# Designing a minibinder for 2'-deoxynucleoside 5'-phosphate N-hydrolase 1

The target, from Candidatus Nomurabacteria: MAMKIIVTHSSGFNFKEELYRPIRSSVLNTEHNFYLPQETGKEKITKEMVRNSDLIFAEVSYPSTGQGIELGWANIFNTPIVCFYKSGTKPSNALQHITNTFIEYLDERDLVDKLTNFLKNTFK

The starting binder: QRSRLRSLSAAGRRQRSERRPLRKAYVKRFKRIQAKGGKMSEEERRKTMEQLKKFMKVMRANLEEAIADGDDEEAAEIREDMRIVERIMAQ

This is the structural model for those sequences.
Amino acid sequence: MAMKIIVTHSSGFNFKEELYRPIRSSVLNTEHNFYLPQETGKEKITKEMVRNSDLIFAEVSYPSTGQGIELGWANIFNTPIVCFYKSGTKPSNALQHITNTFIEYLDERDLVDKLTNFLKNTFK
Amino acid sequence: QRSRLRSLSAAGRRQRSERRPLRKAYVKRFKRIQAKGGKMSEEERRKTMEQLKKFMKVMRANLEEAIADGDDEEAAEIREDMRIVERIMAQ
């Protein structure tokens, strides 16, 4: 069963190589519908998109005001949020008010493994 | 009581909390499928029903674990999610 997943992140790291490419190169790309907001230009995540998605994958290694607004919308709309962060970084403590799920990853391969394990379920 | 709440019980509560967003995502997805009103093919309906049954089986196990750990808030949430899916299955 394919889910609609929005990926949010800071623009302060090489997200095209460290986040987008790993997702698009993985089997996850064939199993779910990922929205990668800066893949084809300067597209923005809207309130309606957040309301209509099944799940938010939030890469939270670096602070981002825009991401914080998007996650605030998700919290109000009861769109579930999973936070991922790079080893050695410290996500904002404020995020603990909107989700209890924080997954640390070491590199792009570990990111895909961790996302796969999280999405792996007996539901399939 | 204190010894029962040590690392084993805390680990169980943490695991359930960490997987909660996936449960909620699936319930939201099932609601969206239902809301489409479903000019779904017979094959699509059967596959969806199989997924709903698998979800319920996993949720029953998760509910038993939450009860065993005294995780009353999570048990109540799982029961509500199961009730929602049961209504979807009954239509």

Every structure and effect described here is computed rather than measured.

## Variant 1

How do the binder mutations Phe30 to Ile and Arg32 to Glu affect the predicted favourability of binding? It falls sharply, and no reliable pose emerges. In the parent (the best design so far), Phe30 rests on target Met1 and Arg32 forms a salt bridge with target Asp54. Glutamate would plausibly turn that attraction into repulsion. The parent stays.

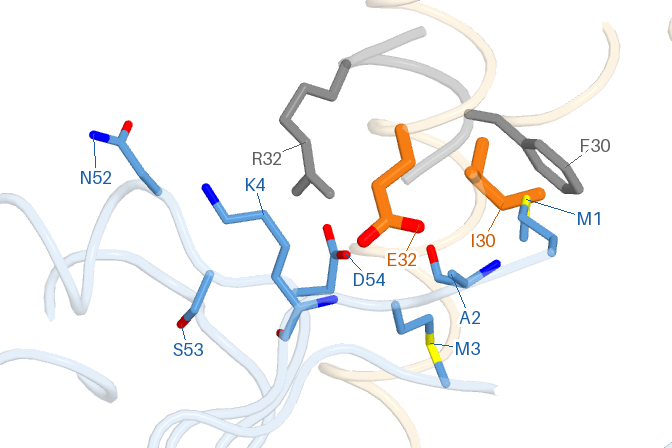
Arg32 to Glu and Phe30 to Ile, overlaid on the parent's pose, with old side chains gray, new ones orange and target residues, including Met1 and Asp54, blue. Each close-up shows one of several predicted models, with close polar atoms joined by dashes; the discussion ignores those that don't recur across predictions.

## Variant 2

What is the net effect of Lys24 to Tyr and Tyr26 to Phe? A large loss in predicted binding, so the parent stays. Position 24 still touches target Pro80, and Phe26 adds target Met1 and Thr122 to its neighbours. However, binder Glu18 loses its backbone hydrogen bond to target Thr101, and binder Met59 leaves target Phe123. Extra local packing is no guarantee of improvement.

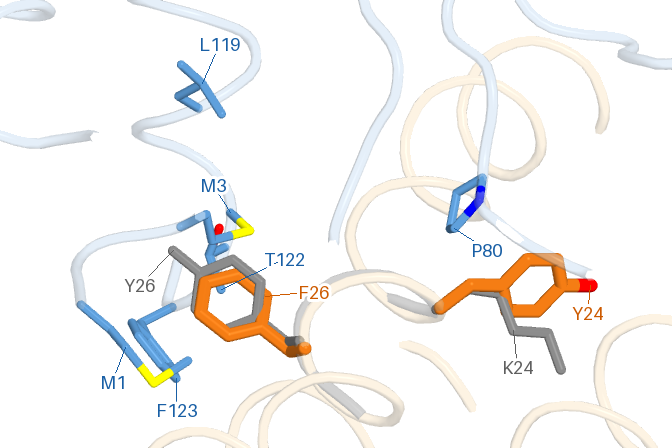
Tyr26 to Phe and Lys24 to Tyr, near target Met1, Pro80 and Phe123.

## Variant 3

Is the variant with Arg29 to Tyr and Ala61 to Arg worse than the parent? No, it is predicted to bind better and becomes the new parent. In helix 1, Tyr29 lies against the target's first three residues and Asp54, hydrogen bonding to the Met1 backbone. In helix 2, Arg61 reaches the backbone of target Lys124, where alanine had no lasting contact. Either the broad ring or the longer reach could explain the gain.

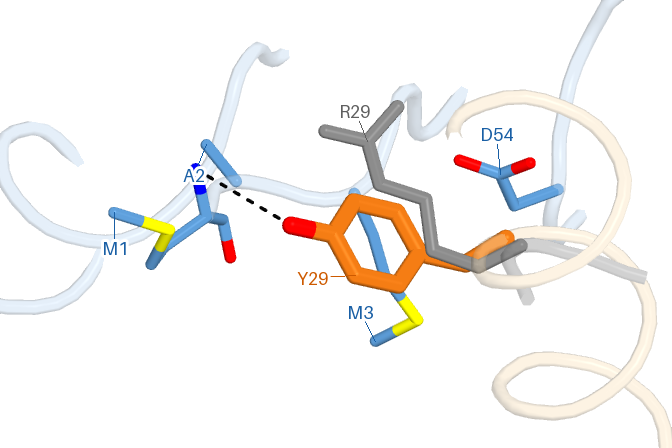
Arg29 to Tyr, beside target Met1, Ala2, Met3 and Asp54.

## Variant 4

How does a binder with Pro21 to Thr and Lys28 to Arg compare? It is predicted to outperform the parent and replaces it. Threonine's hydroxyl allows a hydrogen bond to target Thr101 that proline cannot make. Arg28 keeps lysine's bonds to target Arg51, Ser53 and Thr79 and adds the backbones of Phe77 and Asn78. Its guanidinium group, with several hydrogen bond donors, seems well suited to these backbone carbonyls, though either mutation may contribute.

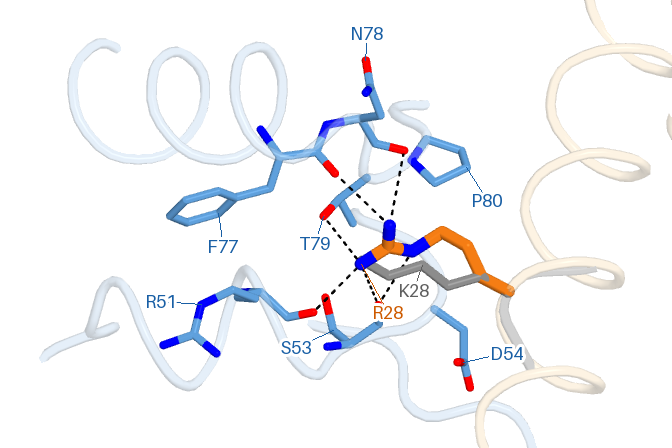
Lys28 to Arg, among target Arg51, Ser53, Phe77, Asn78 and Thr79.

## Variant 5

What happens when the binder carries Ser17 to Glu and Ala25 to Arg? Predicted binding deteriorates badly, leaving no dependable pose, and both are dropped. The parent's Ser17 sits against target Asn100 and Thr101, and its Ala25 against target Leu55 and Pro80. Long, charged side chains may not fit such close quarters.

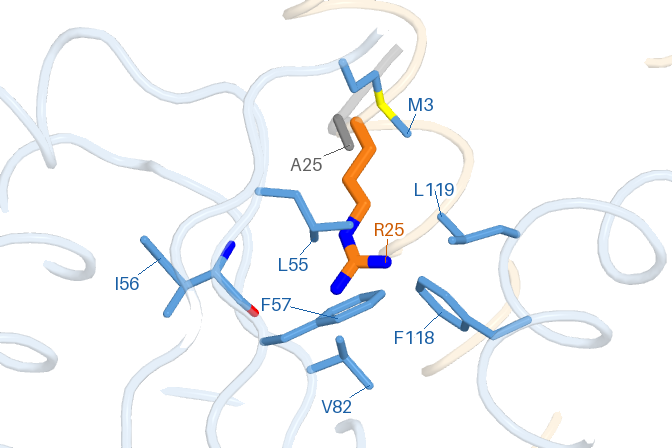
Ala25 to Arg, overlaid on the parent's pose near target Met3, Leu55 and Val82.

## Variant 6

How do Leu22 to Val and Tyr29 to Trp affect the predicted favourability of binding? It is essentially unaffected, and the parent stays. The shorter Val22 keeps target Phe118 and Leu119 but trades Thr122 and Phe123 for Asn121. Trp29 covers the same target residues as tyrosine, suggesting that either aromatic ring can serve here.

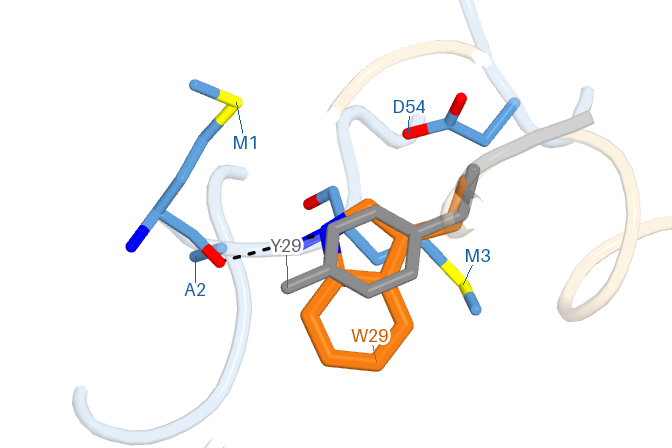
Tyr29 to Trp, beside target Met1, Ala2, Met3 and Asp54.

## Variant 7

What is the net effect of Glu18 to Gln and Glu50 to Arg? No appreciable change is predicted, so neither is kept. Gln18 lies on target Thr101, Ile103 and Phe118 just as glutamate does, so shape may matter more than charge there. Position 50, in helix 2, makes no lasting contact in either form.

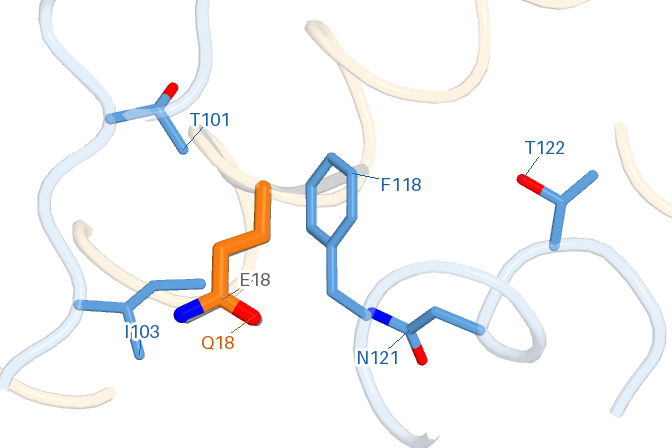
Glu18 to Gln, near target Thr101, Ile103 and Phe118.

## Variant 8

Is the variant with Tyr26 to Val and Gln51 to Leu worse than the parent? No, it is predicted to bind better, and both mutations carry forward. Val26 touches target Met1 and Thr122, where tyrosine touched Met3 and Phe123. From helix 2, Leu51 keeps glutamine's contact with target Met1 and adds Phe123. The two aliphatic side chains may fit this hydrophobic patch better together, but neither is tested alone.

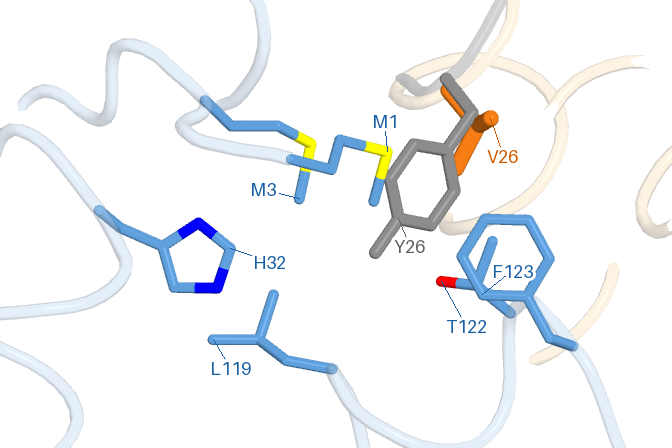
Tyr26 to Val, near target Met1, Met3, Thr122 and Phe123.

## Variant 9

How does a binder with Arg19 to Asn and Lys24 to Arg compare? It is predicted to roughly match the parent, which stays. Asn19 only grazes target Asn121. Arg24 remains on target Pro80 and adds a hydrogen bond to the Asn78 backbone, with no evident benefit overall.

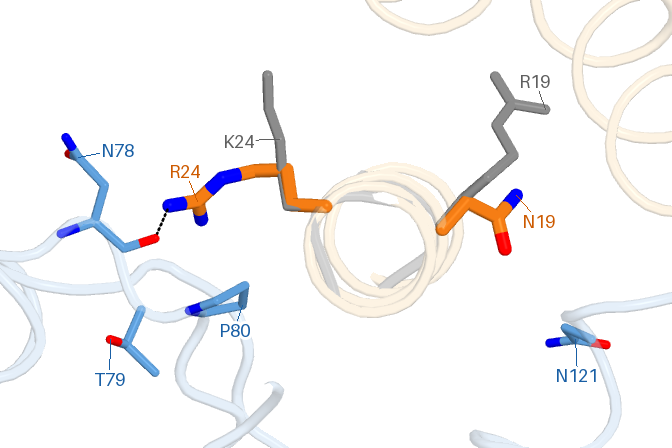
Lys24 to Arg and Arg19 to Asn, near target Asn78, Pro80 and Asn121.

## Variant 10

What happens when the binder carries Lys24 to Arg and Met40 to Leu? Predicted binding deteriorates severely, with no trustworthy pose, and the pair is discarded. Arg24 is tolerated in variant 9, which casts suspicion on Leu40. Yet Met40 sits in a binder loop with no steady hold on the target, so the contacts do not explain this result.

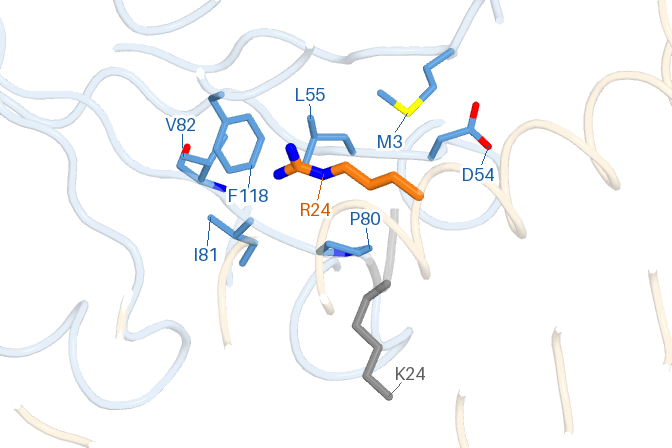
Lys24 to Arg, overlaid on the parent's pose near target Leu55 and Pro80.

## Variant 11

How do Val58 to Thr and Ala68 to Arg, both in helix 2, affect the predicted favourability of binding? It barely moves, and the parent stays. Thr58 exchanges valine's contact with target Phe123 for packing and a hydrogen bond at Thr122, apparently an even trade. Position 68 does not engage the target before or after.

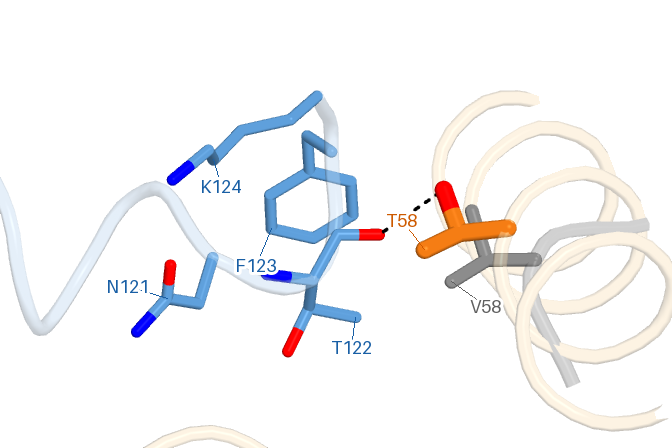
Val58 to Thr, beside target Thr122 and Phe123.

## Variant 12

What is the net effect of Ser7 to Asp and Glu18 to Gln? Little or none is predicted, so the parent stays. Position 7, in a binder loop, makes no lasting contact. Gln18 again preserves the packing on target Thr101, Ile103 and Phe118, further evidence that this position needs no negative charge.

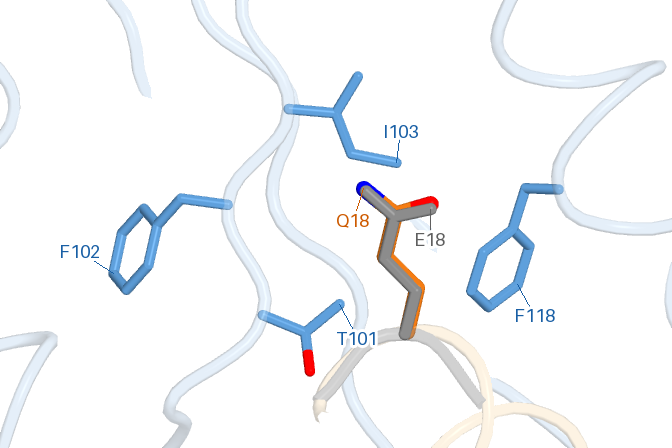
Glu18 to Gln, near target Thr101, Ile103 and Phe118.

## Variant 13

Is the variant with Glu18 to Met and Thr21 to Phe worse than the parent? Yes, it is predicted to be far worse and is dropped. Phe21 reaches target Pro80 and Ile81 but cannot make threonine's hydrogen bond to Thr101. Met18 loses touch with target Thr101, and binder Ser17 lets go of both Asn100 and Thr101. The bulky ring may push this part of helix 1 away from its polar partners.

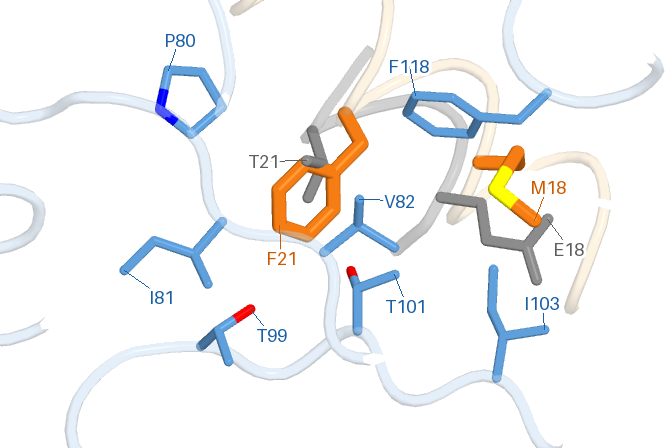
Thr21 to Phe and Glu18 to Met, near target Pro80, Thr101 and Phe118.

## Variant 14

How does a binder with Ser17 to Ala and Val58 to Thr compare? It is predicted to be about level with the parent, which stays. Ala17 loses serine's side-chain hydrogen bonds but still touches target Asn100 and bonds to Thr101 through its backbone. Thr58 again shifts to target Thr122. Small size may matter more at position 17 than the hydroxyl.

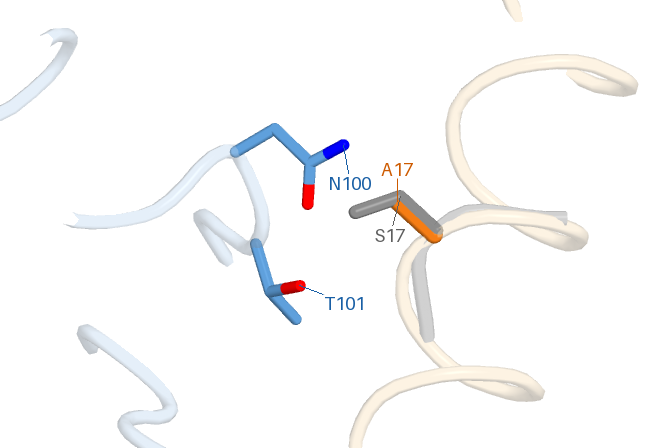
Ser17 to Ala, beside target Asn100 and Thr101.

## Variant 15

What happens when the binder carries Ser17 to Ile and Leu22 to Phe? Predicted binding falls steeply, no convincing pose is found, and the parent stays. Branched isoleucine may crowd target Asn100 and Thr101, while phenylalanine may overfill leucine's place against target Phe118, Leu119, Asn121 and Thr122. Either could be responsible.

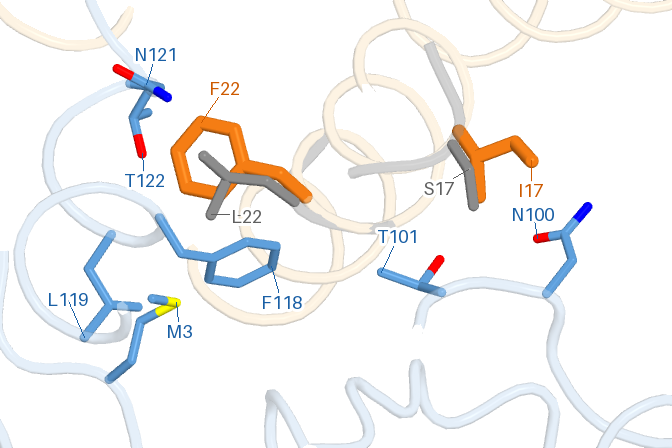
Leu22 to Phe and Ser17 to Ile, overlaid on the parent's pose near target Asn100, Thr101 and Phe118.

## Variant 16

How do Tyr29 to Trp and Arg32 to Gln affect the predicted favourability of binding? It drops sharply, with no reliable pose, and neither is kept. Trp29 is tolerated in variant 6, albeit in an earlier parent. The likelier cause is therefore neutral Gln32, which cannot form arginine's salt bridge with target Asp54.

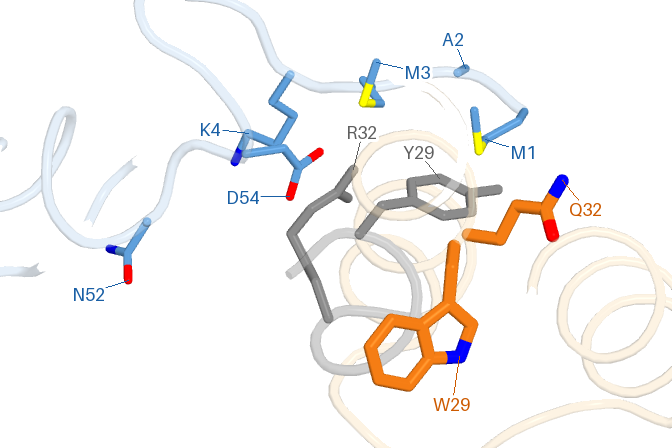
Tyr29 to Trp and Arg32 to Gln, overlaid on the parent's pose near target Met1, Lys4 and Asp54.

## Variant 17

What is the net effect of Ala25 to Leu and Arg28 to His? A large predicted loss, without a credible pose, so the parent stays. Histidine is probably too short to reproduce arginine's hydrogen bonds to target Arg51, Ser53, Phe77 and Thr79. Leucine may also be too big for alanine's spot against target Leu55 and Pro80.

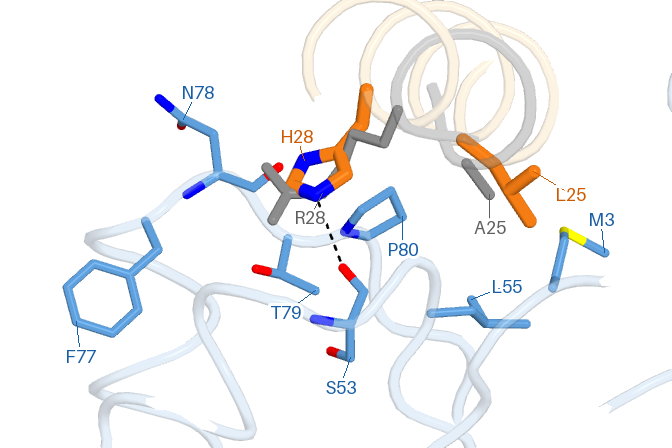
Arg28 to His and Ala25 to Leu, near target Ser53, Leu55, Phe77 and Thr79.

## What this target wants from a binder

The best design is variant 8, which includes the mutations of variants 3 and 4. It has a confidently modelled interface and is predicted to bind far better than the starting binder.

Its sequence: QRSRLRSLSAAGRRQRSERRTLRKAVVRYFKRIQAKGGKMSEEERRKTMELLKKFMKVMRRNLEEAIADGDDEEAAEIREDMRIVERIMAQ

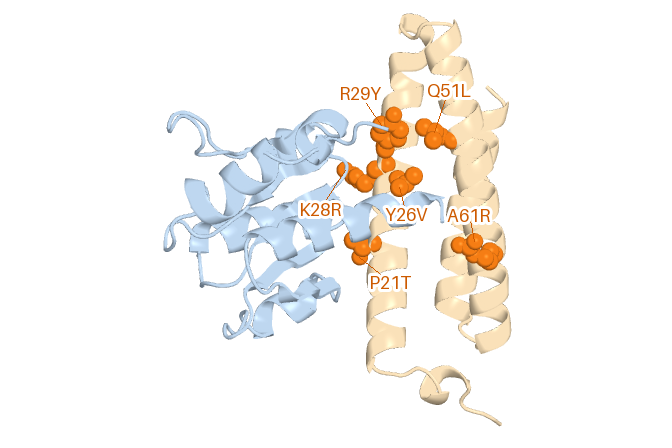
The final complex, with the target pale blue, the binder pale orange and side chains that differ from the start as orange spheres.

Helix 1 carries most of the interface, and the predictions favor three polar anchors along it: Thr21 at target Thr101, Arg28 among the backbone carbonyls around target Ser53 and Phe77, and Arg32 paired with target Asp54. They also favor an aromatic ring at 29 over the target's N-terminus, and aliphatic side chains at 22, 26 and 51 against the patch around target Met1, Phe118 and Phe123. Arg61 extends helix 2's reach to target Lys124. Binder position 18 accepts Glu or Gln, and 58 accepts Val or Thr.

The predictions favor keeping binder positions 17 and 25 small, avoiding bulky rings at 21 and 22, and preserving the arginines at 28 and 32. Because every variant combines two mutations, each of these preferences is an inference.